Q: The target is Thioredoxin-like protein 4B: MSYILKTLRKKNEVDSIIRDTLEKVLVLRFGRPSDSACLHLDDVLCKSAREVSKFATVALVDIDSEDVQVYVNYFDITFIPSTIFFFNAHHMKMDSGMIMPFEFFQLLKIFFVGLIR

The starting antibody Fv, numbered sequentially along each chain, is: VH: QVQLQQSGPRLVRPSQTLSLTCAISGDSISSRDYEWSWIRQSPSRGLEWLGRTFYSERWNNDYAVSVKSRITVNPDTSRNQFTLQLNSVTPEDTALYYCARVRRWGPQKIRNAFDYWGQGTLVTVSS VL: QSALTQPASVSGSPGQSITISCTGTSSDVGSLYYLNWYQQHPDKAPKVLLYEVSKRPSGVSSRFSGSKSGNTASLTISGLQAEDQADYHCSSKSTNGKWVFGGGTKLTVL

Predicted starting complex, target first:
């Protein structure tokens, strides 16, 4: 069963999810719903979200929203999709382009070992 | 402007409890933006983080392993302050004690760094 | 001892550049994801000099720069001045969310 991922369009939403996602990995995908590469990645993220929900929170960020441009500039988002990983508000990794399902699970397994400890 | 003002006794006998207070002005202790820490400094060990408290849906605490069995950091929202209690002190707990703030997150702001510090309290543990 | 290792002291003459190292010595701090630098003058609390390896707060001179390679971070002070004589501390957040500090480096300006 696929999850519908929340799309963030306001700075305050991004501030809050980064600040307050504790003891889980936070996965933020910057992109557009109309972009074909974003649609492919979002399909991977949706299919994975339920399986990893105990370890990770996944959200989408709409880079066309004026209110989130501070984050587009902050992370220097020059390519979509771009995927940003956090743990306890600590920026862990930025990845640009397509993430295959196997690669996504491998990244979360690495982070999940840290979460269990 | 933000200020952290410390208070508490400067002499404590071995085996007693060291108790210090950090009063906050210019910010709310319950702000979700910040975490509040105690740090001490001695010539032999340098700077040493002891523990923190912060509010995110509930009050959260985290303590250094070295003092975990003896330390409590408590927020007091009514007085806008937080306290350090360190039980069963020995002369090795003699140090200059600081409270300090960290912004937990915020783009284009200092974050994940101790950006405001109290004035310091030298605590001596001796008979 | 400390999970972050710094040299105990460094010295330089006015106008020179010096570098202070900070090395993660355990697996849970070796990545140095949020490495900070603090400057501390005698009888004063530490002050943020750099955060997130290389970011400079407003009001900190561009003579201070930071970098990281592997598990070692570096603070470089160019155009050394007498007022730079102080203690310098690095800190980082471990993977379990606990803060650690290096042992500190005393900088002497000759």
């Amino acid at each position: 069963m696929s999850y519908i991922l929340k799309t963030l369009r306001k700075k305050n939403e991004v501030d809050s999810i980064i600040r307050d996602t504790l003891e889980k990995v936070l996965v933020l995908r910057f992109g557009r719903p109309s972009d074909s590469a974003c649609l492919h990645l979002d399909d991977v993220l949706c299919k994975s979200a339920r399986e990893v929900s105990k370890f990770a929170t996944v959200a989408l960020v709409d880079i066309d929203s004026e209110d989130v441009q501070v984050y587009v500039n902050y992370f220097d988002i020059t390519f979509i999709p771009s995927t940003i990983f956090f743990f306890n508000a600590h920026h862990m990794k930025m990845d640009s382009g397509m993430i295959m399902p196997f690669e996504f699970f491998q990244l979360l397994k690495i982070f999940f070992v840290g979460l269990i400890r | 402007q933000v200020q952290l003002q410390q208070s508490g006794p400067r002499l404590v006998r071995p085996s007693q409890t060291l108790s210090l207070t950090c009063a906050i002005s210019g910010d709310s202790i319950s702000s979700r933006d910040y975490e509040w820490s105690w740090i001490r400094q001695s010539p032999s060990r340098g700077l040493e983080w002891l523990g923190r408290t912060f509010y995110s849906e509930r009050w959260n605490n985290d303590y250094a392993v070295s003092v975990k069995s003896r330390i409590t950091v408590n927020p007091d929202t009514s007085r806008n302050q937080f306290t350090l209690q360190l039980n069963s002190v020995t002369p090795e707990d003699t140090a200059l004690y600081y409270c300090a703030r960290v912004r937990r997150w915020g783009p284009q702001k200092i974050r994940n760094a101790f950006d405001y510090w109290g004035q310091g309290t030298l605590v001596t543990v001796s008979s | 001892q400390s999970a972050l290792t710094q040299p105990a002291s460094v010295s330089g003459s006015p106008g020179q550049s010096i570098t202070i190292s900070c090395t993660g010595t355990s697996s849970d701090v070796g990545s140095l994801y949020y490495l900070n630098w603090y400057q501390q003058h005698p009888d004063k609390a530490p002050k943020v000099l750099l955060y997130e390896v290389s970011k400079r707060p407003s009001g900190v001179s561009s003579r201070f720069s930071g970098s990281k390679s592997g598990n070692t971070a570096s603070l470089t002070i160019s155009g050394l001045q007498a007022e730079d004589q102080a203690d310098y501390h690095c800190s980082s957040k471990s993977t379990n969310g606990k803060w650690v500090f290096g042992g500190g480096t005393k900088l002497t300006v000759l």

A: Every structure and binding outcome here is predicted rather than measured.

Q: I only have budget for improved binding. Does heavy G106→D qualify?

A: It qualifies; predicted binding goes up. The CDR-H3 glycine has no steady contact, whereas aspartate forms a salt bridge with target K11, which probably outweighs repulsion from nearby target D15. The pose also shifts, giving light Y34 new backbone hydrogen bonds. This design becomes the template for further edits.

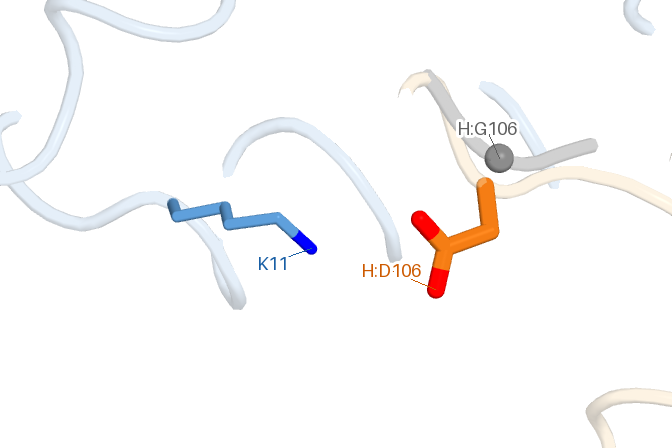
Heavy G106→D beside target K11, with the old residue gray, the new one orange and the target blue. Only one of the repeated predictions is pictured each time, with dashes for its possible hydrogen bonds; the discussion ignores those that don't recur across predictions.

Q: Is light S27→R predicted to be the better binder?

A: No, predicted comparable. The CDR-L1 serine hydrogen-bonds to target R117, while arginine finds no steady partner, so that bond seems dispensable. The template stays.

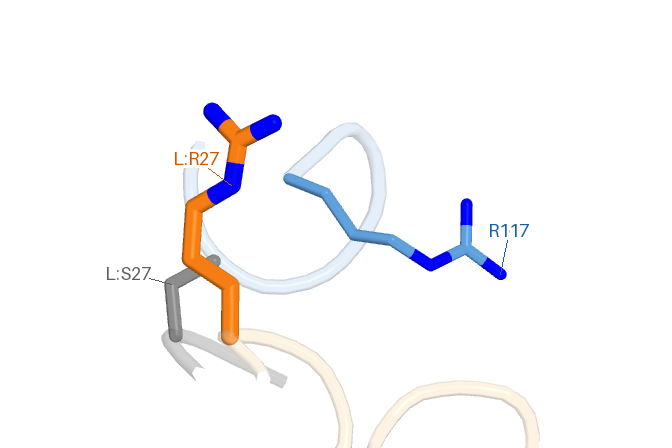
Light S27→R with target R117.

Q: Should heavy R32→N/N60→R keep, gain or lose binding?

A: It is likely to gain. In CDR-H1, heavy N32 trades a backbone hydrogen bond with target R19 for a hydrogen bond to target D20. In CDR-H2, heavy R60 reaches target L22, which asparagine does not. Removing positive charge near target R19 may help, but the edits cannot be credited separately. Both join the template.

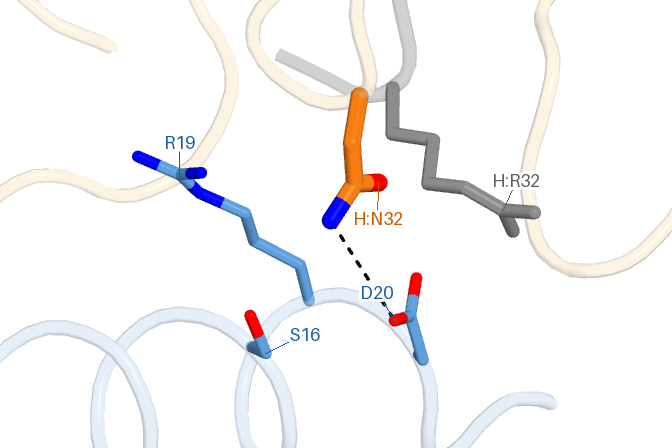
Heavy R32→N with target S16, R19 and D20.

Q: Would heavy R104→L/light E52→D be preferred over the template?

A: No, the template is predicted to bind far better, and the variant cannot be placed reliably. Heavy R104 in CDR-H3 salt-bridges target D20 and hydrogen-bonds to the backbone of target R19; a leucine side chain can do neither. That is the likelier cause, since light E52 in CDR-L2 only grazes target Y74.

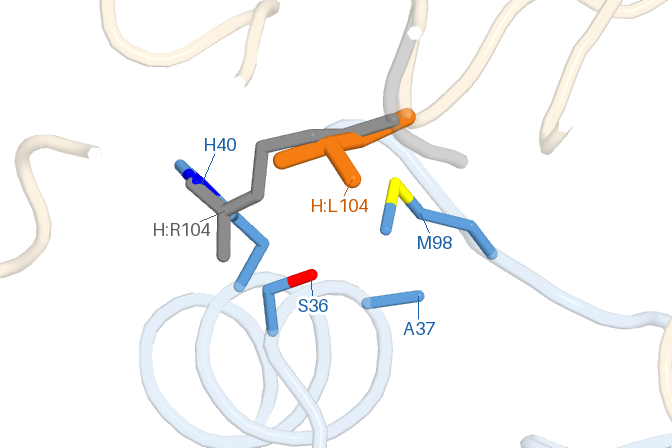
Heavy R104→L, with the old binder laid onto the new pose, near target S36, A37, H40 and M98.

Q: Choose one label for heavy E57→R/light Y34→R: beneficial, detrimental or neutral.

A: Neutral, as modelled. Heavy R57 in CDR-H2 rests against target D20, which glutamate only brushes. Light R34 in CDR-L1 still hydrogen-bonds to the target backbone but loses tyrosine's packing against target H90. Gains and losses may cancel, and neither edit is kept.

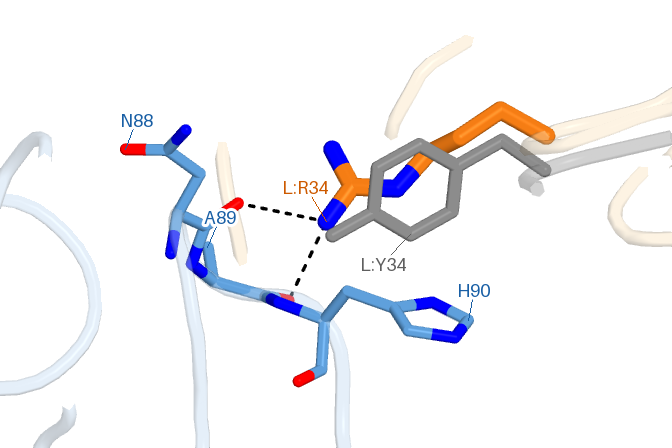
Light Y34→R with target N88, A89 and H90.

Q: Does heavy N32→S/Q108→D qualify as an improvement?

A: It doesn't; predicted binding goes down. Serine loses the hydrogen bond to target D20. In CDR-H3, aspartate exchanges glutamine's packing against target K11 and V70 for a salt bridge to that lysine. The new charge pair apparently cannot cover the losses, so the template stands.

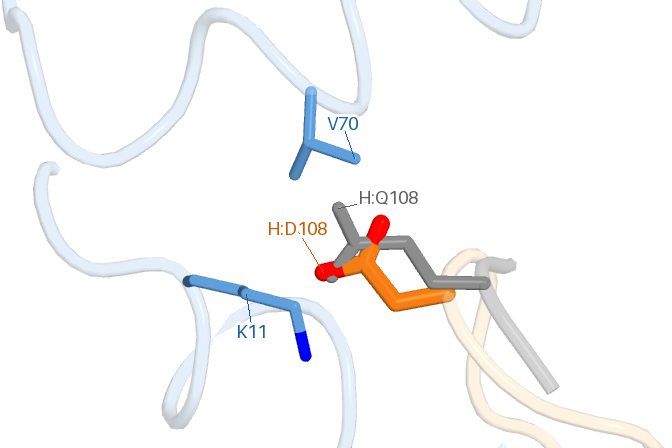
Heavy Q108→D with target K11 and V70.

Q: Is heavy R111→K predicted to bind better?

A: No, about the same. This CDR-H3 arginine lies against target Y74 and hydrogen-bonds to it, while lysine hardly reaches it. Heavy D106 and Q108 also let go of target K11. The contacts don't explain why this costs so little. Arginine stays.

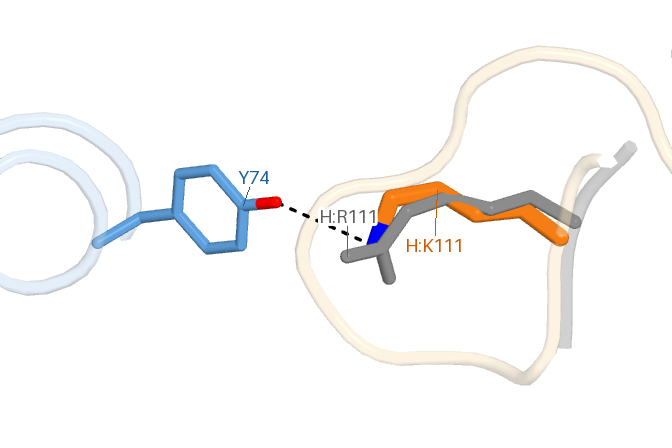
Heavy R111→K with target Y74.

Q: Is heavy E57→K/P107→R expected to keep, gain or lose binding?

A: It is likely to lose a great deal, with no dependable pose. Heavy P107 in CDR-H3 nestles against target K11, Y71 and Y74, where a long, positive side chain may fit poorly. Heavy E57 is marginal and accepts arginine in an earlier pair, so suspicion falls on replacing the proline. Neither edit is kept.

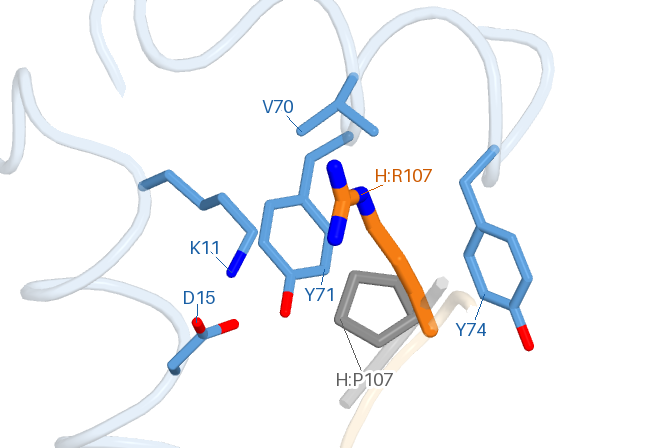
Heavy P107→R with target K11, D15, V70, Y71 and Y74.

Q: Would heavy F54→L be preferred over the template?

A: No; neither is predicted to bind better. Leucine in CDR-H2 loses phenylalanine's contact with target L22, and heavy N32 and R60 lose their contacts too. New packing by light Y33 and Y34 against target F87 and A89 may compensate. The template is unchanged.

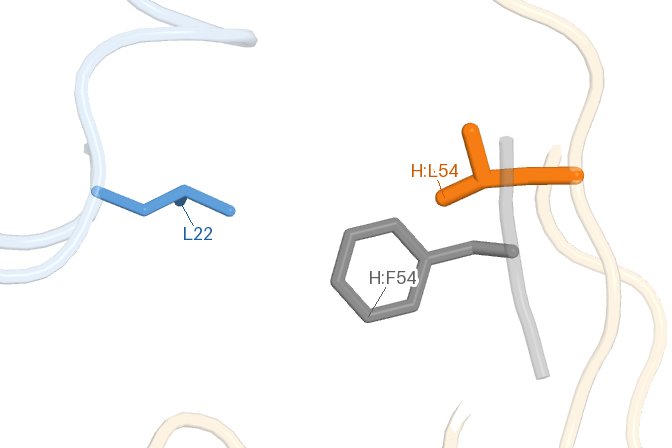
Heavy F54→L with target L22.

Q: Is heavy W105→Y/R111→F beneficial, detrimental or neutral?

A: Detrimental, by prediction. The CDR-H3 tryptophan sits among target I18, Y71, Y74 and F86. The smaller tyrosine loses contact with target Y74 and the hydrogen bond to target Y71, while heavy F111 also releases target Y74. Poorer coverage of this aromatic patch probably explains the drop. Both edits are discarded.

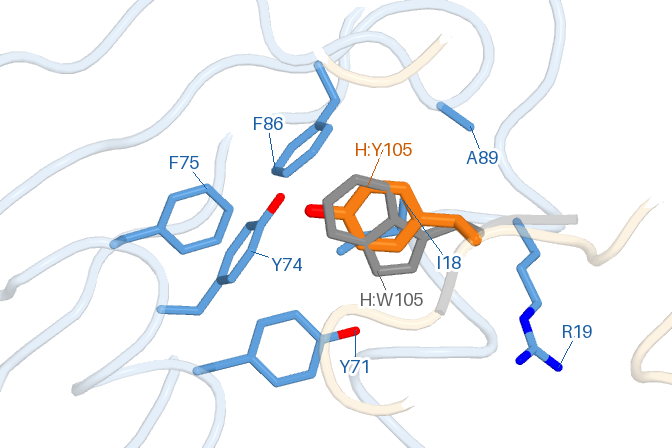
Heavy W105→Y with target I18, R19, Y71, Y74 and F86.

Q: Does heavy P107→Q/light Y33→L earn a place in my budget?

A: It doesn't; predicted binding falls sharply. Glutamine trades proline's contact with target K11 for target V70 and adds a backbone hydrogen bond to target D15. In CDR-L1, leucine touches target H90 as tyrosine does. Heavy R111 stops packing against target Y74, but these contacts hardly explain so large a loss; burying a polar amide might contribute. The template stays.

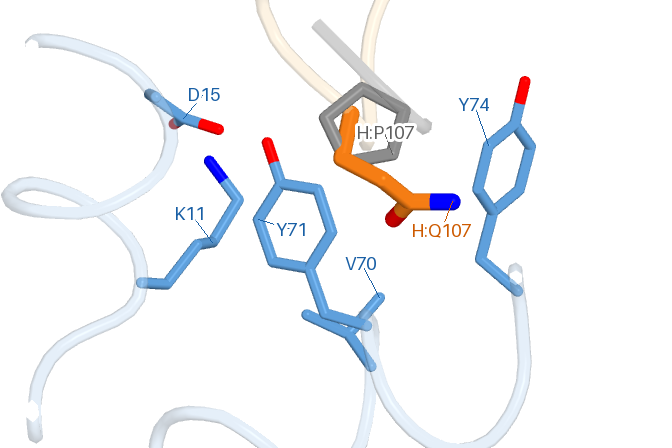
Heavy P107→Q with target K11, D15, V70, Y71 and Y74.

Q: Is heavy P107→L/light Y33→D predicted to be the better binder?

A: Yes, predicted better. Leucine makes the same contacts as that glutamine, but its nonpolar side chain plausibly suits target V70, Y71 and Y74 better. Light D33 gives up tyrosine's packing against target H90 for a salt bridge with target K93. Either edit could drive the gain, and both enter the template.

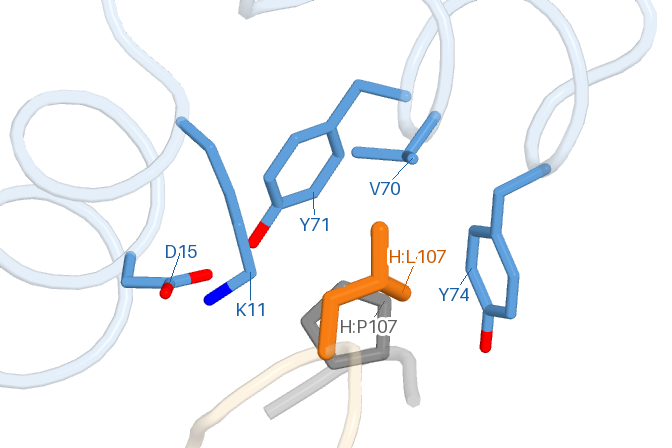
Heavy P107→L with target K11, D15, V70, Y71 and Y74.

Q: Should heavy S56→R keep, gain or lose binding?

A: It is likely to lose heavily. The CDR-H2 serine only skims target D20 and L22; arginine presses against both and hydrogen-bonds to the aspartate's backbone. Those added contacts don't explain the loss, though crowding is possible. Serine stays.

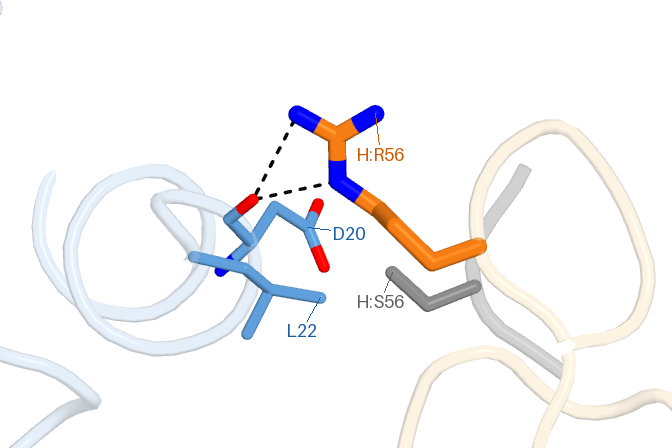
Heavy S56→R with target D20 and L22.

Q: Would heavy L107→Y be preferred for engaging the target?

A: No, the template is expected to bind better. Tyrosine keeps leucine's packing partners and adds target K11, but loses the backbone hydrogen bond to target D15. The pose shifts, heavy D106 loses its salt bridge, and heavy E57 approaches the like-charged target D20. The ring may be too bulky, and leucine stays.

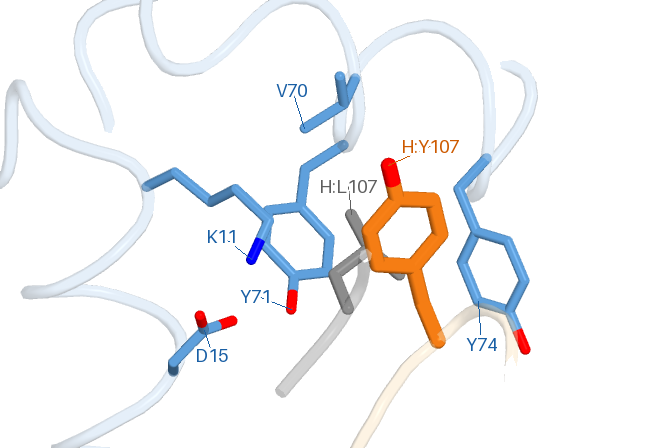
Heavy L107→Y with target K11, D15, V70, Y71 and Y74.

Q: Which label fits light D33→W/S94→N: beneficial, detrimental or neutral?

A: Detrimental, as computed. Tryptophan abandons the salt bridge with target K93 for target I18, Y74 and F86. The pose shifts and heavy W105 loses target F86, suggesting that the tryptophans compete. In CDR-L3, asparagine loses serine's backbone hydrogen bond to target H90. Neither edit is kept.

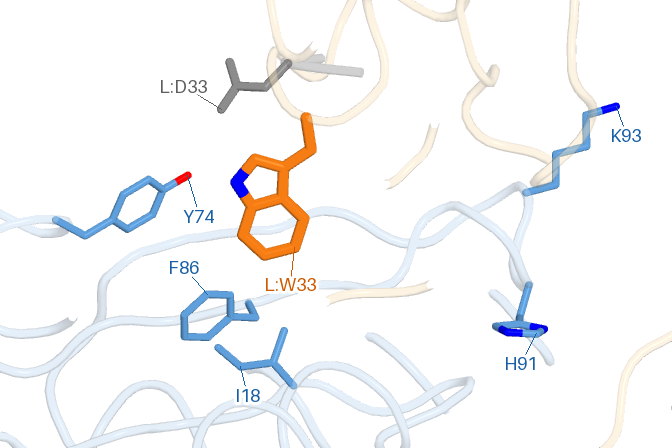
Light D33→W with target I18, Y74, F86, H91 and K93.

Q: Does heavy D33→G/R104→Y qualify for my budget?

A: It doesn't; predicted binding drops steeply, and no trustworthy pose emerges. The edits remove the salt bridges from heavy D33 in CDR-H1 to target R19 and from heavy R104 to target D20. These neighboring charge pairs probably anchor the antibody, though their shares are unresolved. The template keeps both.

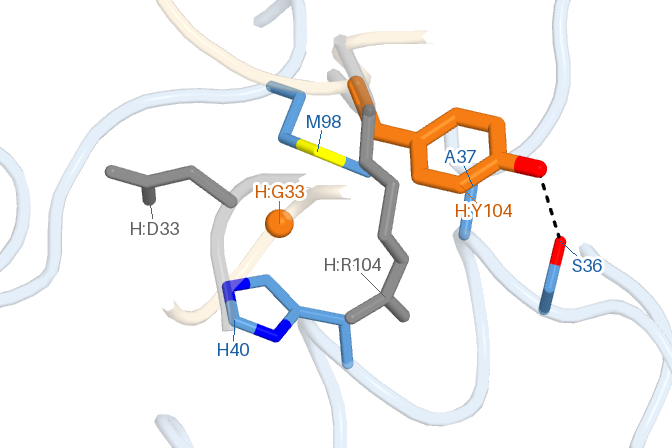
Heavy D33→G/R104→Y, with the old binder laid onto the new pose, near target S36, A37, H40 and M98.

Q: Is light L32→F/S94→A predicted to bind better?

A: No, predicted comparable. Phenylalanine in CDR-L1 reaches target H90 where leucine has no steady contact, while alanine loses serine's backbone hydrogen bond to that histidine. The changes may offset each other, and the template stays.

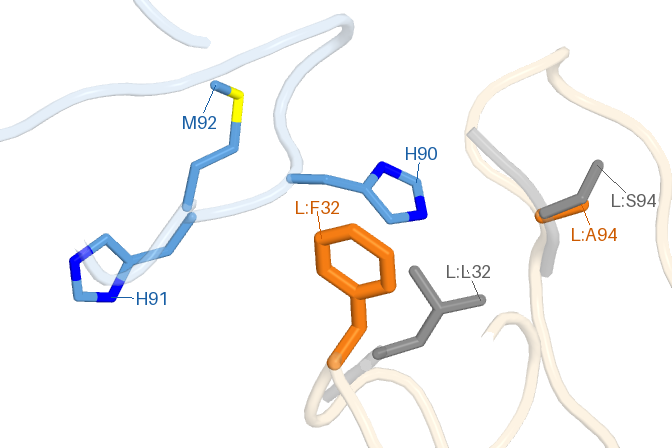
Light L32→F/S94→A with target H90, H91 and M92.

Q: Which design ranks best overall?

A: The template carrying heavy R32→N/N60→R/G106→D/P107→L and light Y33→D. It is predicted to bind far better than the start, with moderate confidence in its interface.

Its sequence is: VH: QVQLQQSGPRLVRPSQTLSLTCAISGDSISSNDYEWSWIRQSPSRGLEWLGRTFYSERWRNDYAVSVKSRITVNPDTSRNQFTLQLNSVTPEDTALYYCARVRRWDLQKIRNAFDYWGQGTLVTVSS VL: QSALTQPASVSGSPGQSITISCTGTSSDVGSLDYLNWYQQHPDKAPKVLLYEVSKRPSGVSSRFSGSKSGNTASLTISGLQAEDQADYHCSSKSTNGKWVFGGGTKLTVL

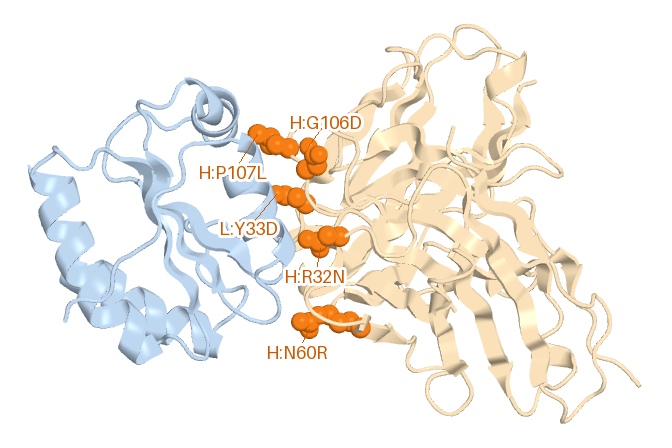
The final complex, with the target pale blue, the binder pale orange and side chains that differ from the start as orange spheres.

Q: What does this target want from a binder?

A: The predictions favor a hydrophobic CDR-H3 center surrounded by matched charges. They favor a large aromatic, heavy W105, against target I18, Y71, Y74 and F86, and a medium-sized nonpolar residue, heavy L107, against target V70, Y71 and Y74. Around these, heavy R104 pairs with target D20, heavy D33 with target R19, heavy D106 with target K11, and light D33 with target K93. Contacts at target L22 and H90 seem more flexible.

The predictions disfavor arginine for the small heavy S56 and tyrosine for heavy L107. From paired edits, and so less certainly, they also disfavor replacing heavy R104, shrinking heavy W105, putting a polar or positive side chain at heavy position 107, and placing tryptophan at light position 33. Added contacts alone do not ensure better predicted binding.